Q: The target is an SMI1/KNR4 family protein from Paenibacillus.

Target sequence: MNESLKRNINKLKTQLASNPDSILIGQIHDGNPQPEMEDKNGALAEYTQFLQECDGASFGEIILFPVRELSRNQFYVETLAGGTETWLFIGHILYEPLVINKTDGKVYMFYGDEPVDWPEECFGSFDHFLMDYAFGKKYLDLVPVDLEDGWVRLIRELDGWTTRLPY

Starting binder: MSEKALERYERFKRLGIYIAALYNYYLETGSEDLDDWRRVLREKFGVPEEDVEKAVLHTMLAINRR

Modelled complex:
């Protein structure tokens, strides 16, 4: 895992633990030292390292399943082209499914109301998704909140947030 | 503010209502038949076609979390 991300996750854990209302803003669960993950080609390496730091989370409206829930939740991707050989269902953003492609290791979001063979949006690598979306300025592209939002307030205090962000 | 993000949020608000209704139907009847759930969403709760599959998905996720 990126060292900067590890520091940011630990900072967020501390900030959330110090606030009794934090459950309304986010939750970060303890890491799983041995996450059960089948990964034949290493495409899930960043995600697996993340689970060692955080096994399940809500980053505002971004929900990531703990590893113990993954297997029973995969019924969703069984209906997609490529099925479970291609996709891993890892969470959701405002009820839009969030998946990893097991071939390229990239994070995608399905949206819309029709069956599609390919996701609408790609967020890049798992570490990039965390840096730019879950903990970064592009969170505002996913969730229509303002700068007073509880999660936005927390991530605005992380290193690197304030550069060049329009208010 | 992204127009996609606003649309996602409006759908999120609707889906929350539909998921709660379907989950209560599950609690009252014990039904885990997905075709029954789709029928109930459409016919009893008046859920638009574009929202049915997500309401089913997230109701199953809620049951699995138990």
């Amino acid at each position: 895992m990126n060292e900067s991300l590890k520091r940011n996750i630990n900072k967020l854990k501390t900030q959330l633990a110090s606030n009794p209302d934090s459950i309304l803003i986010g939750q970060i669960h303890d890491g799983n030292p041995q996450p059960e993950m089948e990964d034949k080609n290493g495409a899930l390496a960043e995600y697996t390292q993340f689970l060692q730091e955080c096994d399940g989370a809500s980053f505002g409206e971004i929900i990531l399943f703990p590893v113990r829930e993954l297997s029973r939740n995969q019924f969703y991707v069984e209906t997609l082209a490529g099925g479970t050989e291609t996709w891993l269902f890892i969470g959701h953003i405002l009820y839009e499914p969030l998946v990893i492609n097991k071939t390229d290791g990239k994070v995608y979001m399905f949206y819309g109301d029709e069956p599609v063979d390919w996701p609408e949006e790609c967020f890049g690598s798992f570490d990039h998704f965390l840096m730019d979306y879950a903990f970064g300025k592009k969170y505002l592209d996913l969730v229509p909140v303002d700068l007073e939002d509880g999660w936005v307030r927390l991530i605005r205090e992380l290193d690197g947030w304030t550069t060049r962000l329009p208010y | 503010m992204s127009e996609k993000a606003l649309e996602r949020y409006e759908r999120f608000k609707r889906l929350g209502i539909y998921i709660a209704a379907l989950y209560n139907y599950y609690l009252e009847t014990g039904s885990e038949d997905l075709d029954d759930w789709r029928r109930v969403l459409r016919e009893k709760f008046g859920v638009p076609e574009e929202d049915v599959e997500k309401a089913v998905l997230h109701t199953m996720l809620a049951i699995n979390r138990r």

A: All structures and binding outcomes here are computer predictions, not measurements.

Q: The first round changes binder Arg8 to Lys, in helix 1. The arginine rests against the target's Leu94, Glu96 and Met109 and hydrogen-bonds to its Leu142 backbone. Should I expect binding to hold or change?

A: Expect a large change for the worse. Lysine keeps the hydrogen bond but loses the packing, so arginine's broad, flat tip probably matters beyond its charge.

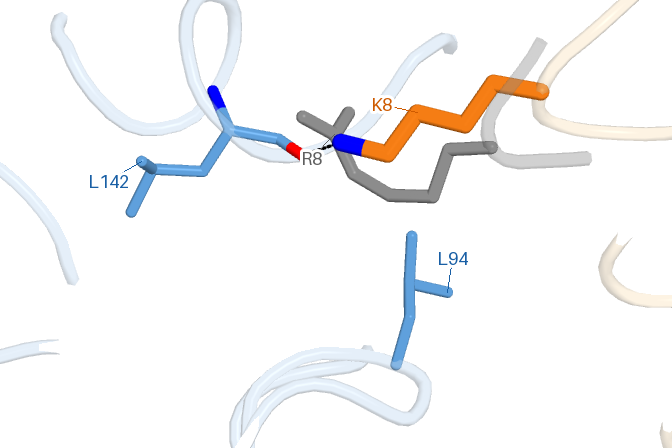
Arg8 to Lys near target Leu94 and Leu142, with the old side chain gray, the new one orange and target residues blue. The close-ups each come from a single predicted structure, whose polar contacts are dashed; the discussion ignores those that don't recur across predictions.

Q: Binder His58, in helix 3, touches the target's His92 and Tyr95 and hydrogen-bonds to the latter's backbone. Will His58 to Phe bind worse?

A: No, it is predicted to bind better, and becomes the incumbent. Phenylalanine gives up the hydrogen bond but keeps both neighbors, suggesting that this aromatic patch prefers a nonpolar ring.

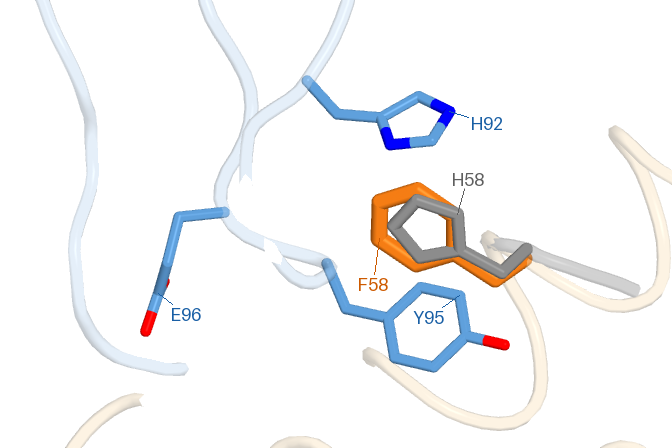
His58 to Phe beside target His92, Tyr95 and Glu96.

Q: Binder Glu49 grazes the target's Asp113, while Leu61, also in helix 3, lies against its Asn73, Phe75 and Phe89. Do Glu49 to Gln and Leu61 to Arg together lose or gain affinity?

A: They lose a great deal of predicted affinity. Gln49 remains peripheral. Arg61 touches the target's Phe65 and hydrogen-bonds to Asn73, but leaves Phe75 and Phe89. A charge in this oily pocket is the likelier cause, though neither substitution appears alone.

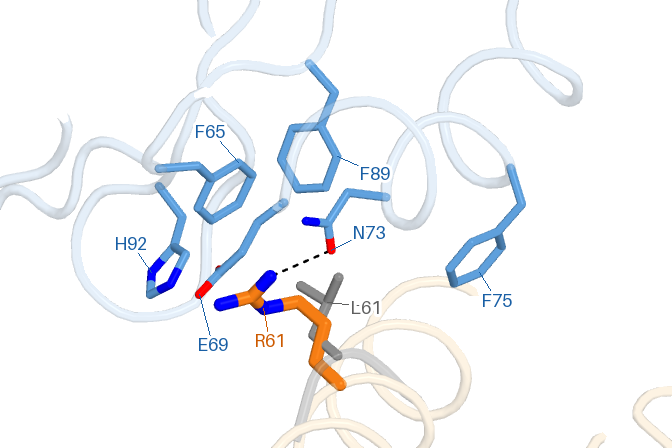
Leu61 to Arg among target Phe65, Asn73, Phe75 and Phe89.

Q: Next come Leu6 to Val, where helix 1 meets the target's Pro144, and Leu61 to Val in that same pocket. Should I worry about binding?

A: No, the pair should enhance it, and is carried forward. Val6 only skims Pro144, Val61 sits against the target's Phe65 and Phe89, and binder Phe58 now also reaches Phe89 and Pro97. A smaller residue at 61 may let the ring settle in, but the credit cannot be divided.

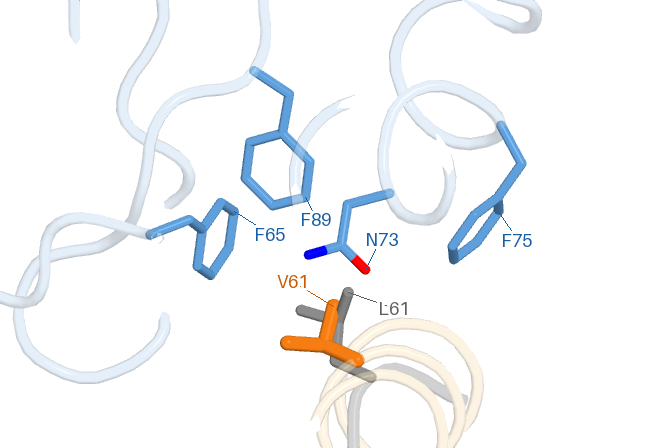
Leu61 to Val among target Phe65, Asn73, Phe75 and Phe89.

Q: Binder Gly16, in helix 1, hardly reaches the target's Tyr95. What is the expected effect of Gly16 to Leu?

A: Essentially none, so the incumbent stays. Leucine does lean on Tyr95, but extra contact there apparently adds little.

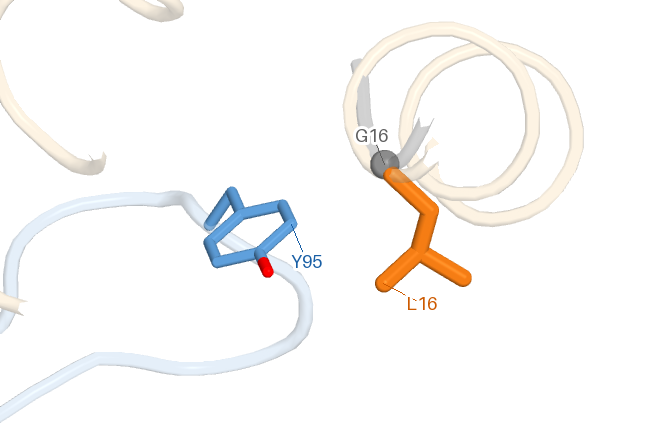
Gly16 to Leu beside target Tyr95.

Q: Binder Leu15 also touches the target's Tyr95, and Asn64, late in helix 3, hydrogen-bonds to its Arg72 and Asn73. Is binding gained or reduced with Leu15 to Tyr plus Asn64 to Glu?

A: Sharply reduced, in the prediction. Tyr15 still meets Tyr95, and Glu64 forms a salt bridge with Arg72 but drops the bond to Asn73. Bulk at 15 or charge near the target's Glu69 could be responsible.

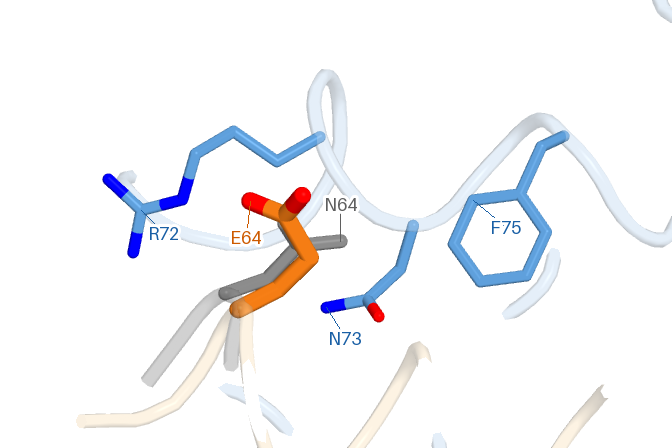
Asn64 to Glu near target Arg72, Asn73 and Phe75.

Q: Should I expect Asn64 to Ile, which replaces that same hydrogen-bonding residue, to change binding?

A: It should leave binding intact, and the incumbent stands. Isoleucine nestles against the target's Glu69, Arg72, Asn73 and Phe75, and this packing seems to compensate for the lost bonds.

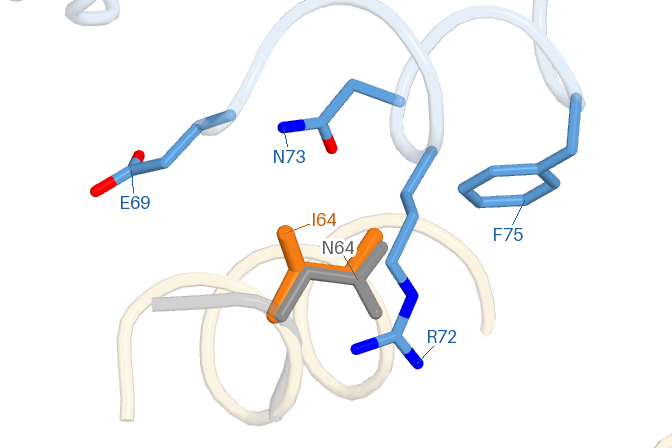
Asn64 to Ile among target Glu69, Arg72, Asn73 and Phe75.

Q: Binder Ala5, early in helix 1, sits against the target's Pro144. Will Ala5 to Gly bind worse?

A: Yes, it is predicted to. Glycine scarcely reaches the proline, and binder Arg8 slips off the target's Leu94 and Glu96. Removing the methyl group probably costs both a snug fit and helix stability.

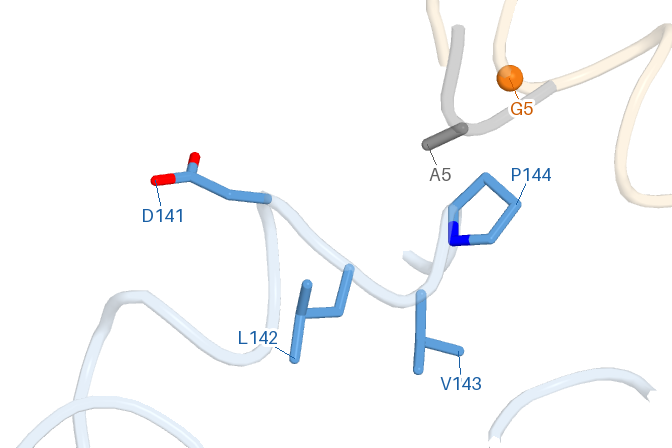
Ala5 to Gly beside target Leu142, Val143 and Pro144.

Q: Binder Phe12, in helix 1, covers the target's Leu94 and Tyr95, while Phe58 contacts its Phe89, His92, Tyr95 and Pro97. Do Phe12 to Tyr and Phe58 to Trp lose or gain affinity?

A: Predicted affinity falls steeply. Both keep their neighbors and add hydrogen bonds, Tyr12 to the target's Glu61 and Trp58 to its Tyr95 backbone. The contacts don't explain the loss, though tryptophan may be too bulky.

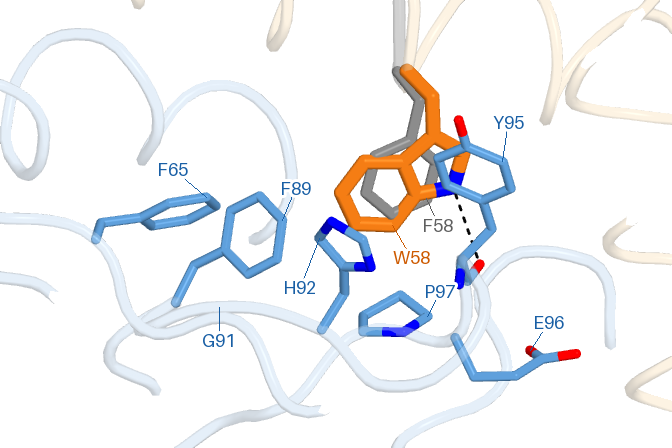
Phe58 to Trp among target Phe89, His92, Tyr95 and Pro97.

Q: In the incumbent, Arg8 touches the target's Leu94 and Glu96 and hydrogen-bonds to its Tyr111 and Leu142. Binder Arg11, one turn along, brushes Glu96, Gly112 and Asp113. Could Arg8 to Lys with Arg11 to Lys wreck binding?

A: Yes, binding is predicted to worsen greatly. Lys11 forms a salt bridge with Asp113, but Lys8 retains only Leu94. Losing arginine's hydrogen bonds probably contributes.

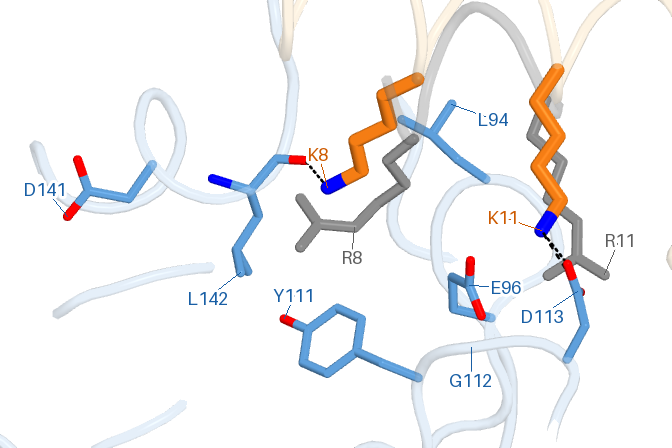
Arg8 to Lys and Arg11 to Lys near target Leu94, Glu96, Tyr111, Asp113 and Leu142.

Q: What is the expected effect of Arg8 to Lys alone, starting from those same contacts?

A: It is expected to diminish binding. Lysine holds the target's Leu94 and Leu142 backbone but misses Glu96 and Tyr111. Its single amino group apparently cannot span what arginine does.

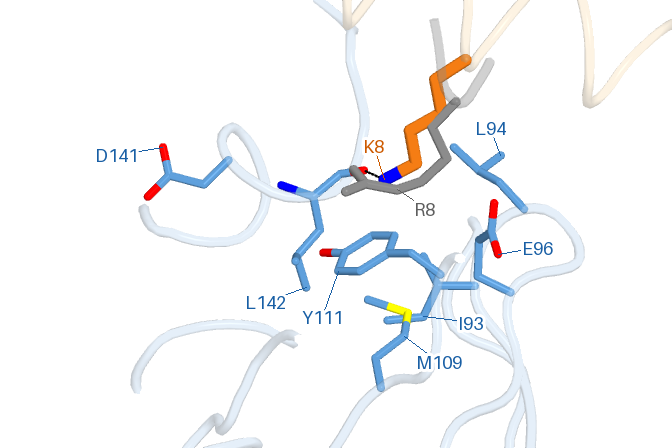
Arg8 to Lys among target Leu94, Glu96, Tyr111 and Leu142.

Q: Is binding gained or reduced with Phe12 to Val, replacing the ring over the target's Leu94 and Tyr95?

A: Predicted binding is reduced. Valine touches both but presumably covers them less fully, and binder Met1 loses the target's Pro144 and Val145.

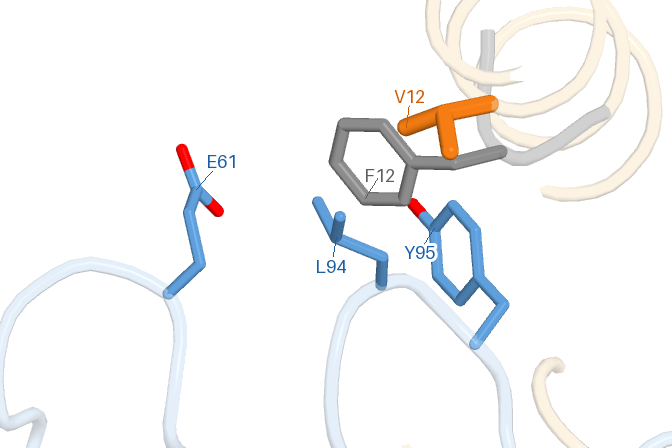
Phe12 to Val near target Glu61, Leu94 and Tyr95.

Q: Now Phe12 to Tyr, at the same spot, comes with Glu50 to Lys, where helix 3 just brushes the target's Asp113. Should I expect a change?

A: Binding should stay about the same, so neither is kept. Tyr12 preserves the packing and Lys50 remains marginal. Tyrosine thus seems tolerated, which points to Trp58 as the earlier problem without proving it.

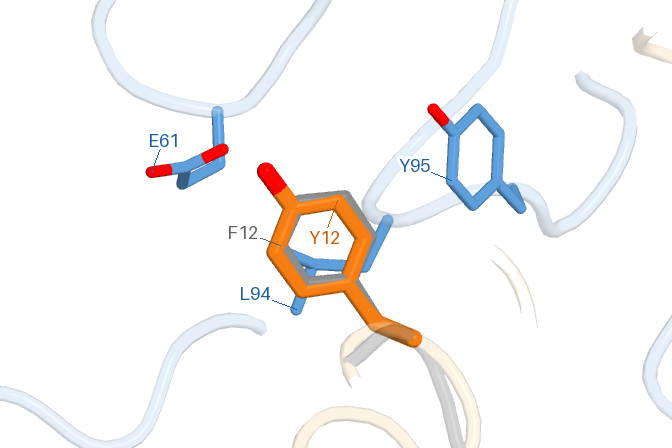
Phe12 to Tyr near target Glu61, Leu94 and Tyr95.

Q: Will Phe58 to Met bind worse, replacing the ring among the target's Phe89, His92, Tyr95 and Pro97?

A: Yes, far worse by prediction. Methionine loses Phe89, and binder Arg8 comes away from the target's Leu94, Glu96 and Leu142. A rigid ring of the right size may steady the whole interface.

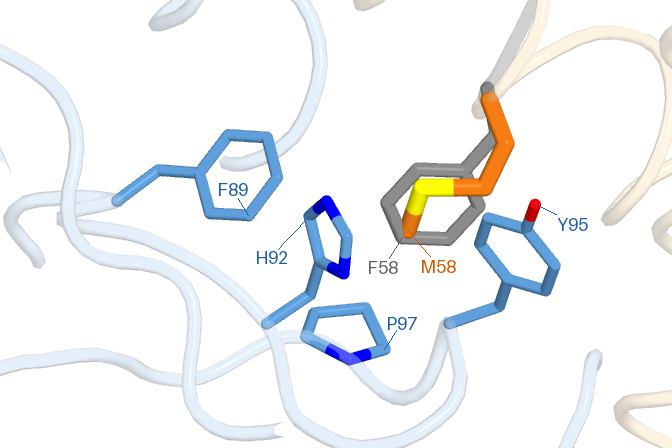
Phe58 to Met among target Phe89, His92, Tyr95 and Pro97.

Q: Arg66, at the binder's tail, only grazes the target's Arg72. Does Arg66 to Asn lose or gain affinity?

A: Neither, as modelled, and the incumbent remains. Asparagine is just as detached, so this position probably contributes little.

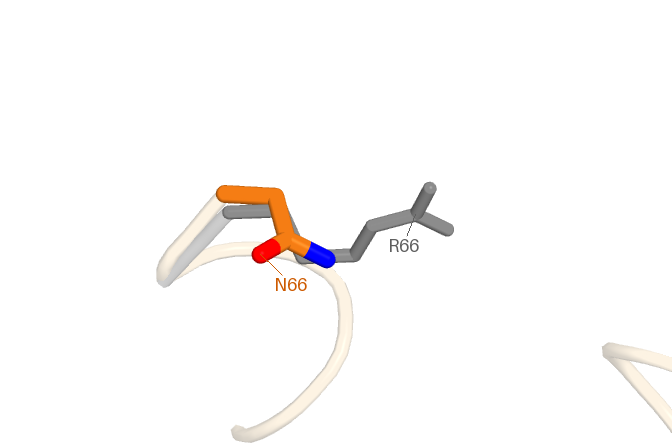
Arg66 to Asn, with no target residue close enough to draw.

Q: Binder Arg11 skims the target's Glu96, Gly112 and Asp113, and Leu15 rests on its Tyr95. Should Arg11 to Leu with Leu15 to Val worry me?

A: Yes, predicted binding worsens severely. The binder cannot be placed reliably, so its new contacts are unknown. Removing a positive charge near acidic residues or shortening the side chain at Tyr95 might be the cause.

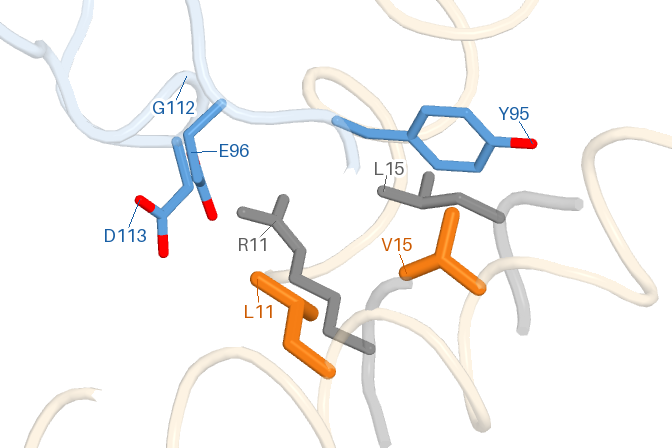
Arg11 to Leu and Leu15 to Val near target Tyr95, Glu96, Gly112 and Asp113.

Q: Binder Arg8 links the target's Leu94, Glu96, Tyr111 and Leu142, while Arg65, ending helix 3, touches its Glu69. What is the expected effect of Arg8 to Ser with Arg65 to Leu?

A: Binding is expected to drop sharply. Leu65 still touches Glu69, but Ser8 hardly reaches Leu94 or Glu96 and loses the hydrogen bonds. Given the lysine results, position 8 is the likelier cause.

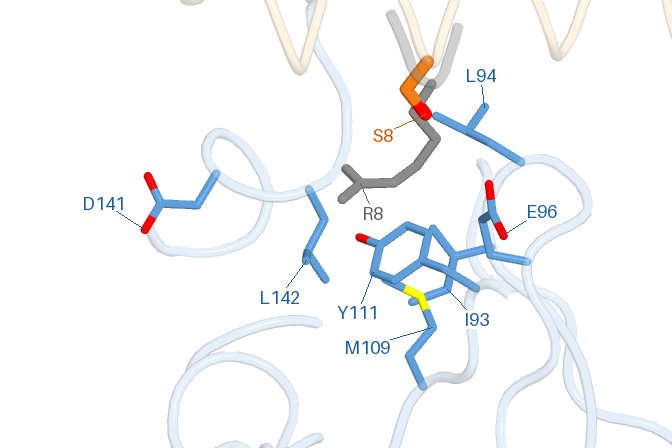
Arg8 to Ser among target Leu94, Glu96, Tyr111 and Leu142.

Q: Which design is best overall?

A: The one carrying Leu6 to Val, His58 to Phe and Leu61 to Val. It is predicted to bind far better than the start, with a confidently modelled interface.

Final binder: MSEKAVERYERFKRLGIYIAALYNYYLETGSEDLDDWRRVLREKFGVPEEDVEKAVLFTMVAINRR

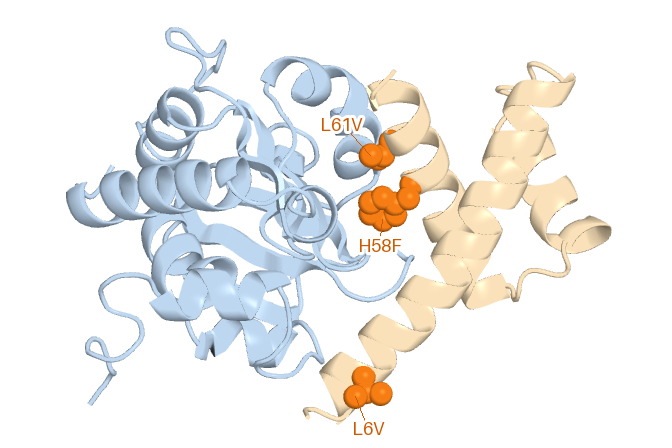
The final complex, with the target pale blue, the binder pale orange and side chains that differ from the start as orange spheres.

Q: What does this target want from a binder?

A: In helix 1, the predictions favor arginine at 8, reaching the target's Leu94, Glu96, Tyr111 and Leu142 backbone, an aromatic ring at 12 over Leu94 and Tyr95, and alanine over glycine at 5, against Pro144. In helix 3, they favor phenylalanine at 58 among the target's Phe89, His92, Tyr95 and Pro97, and probably a compact hydrophobic residue such as valine at 61. Binder positions 16 and 66 look tolerant, and 64 accepts asparagine or isoleucine.

They argue against lysine at 8, valine at 12 and methionine at 58. Serine at 8, tryptophan at 58, arginine at 61, glutamate at 64 and changes at 11 or 15 are suspect too, though seen only in pairs. Overall, they favor well-fitted packing over simply adding salt bridges or hydrogen bonds.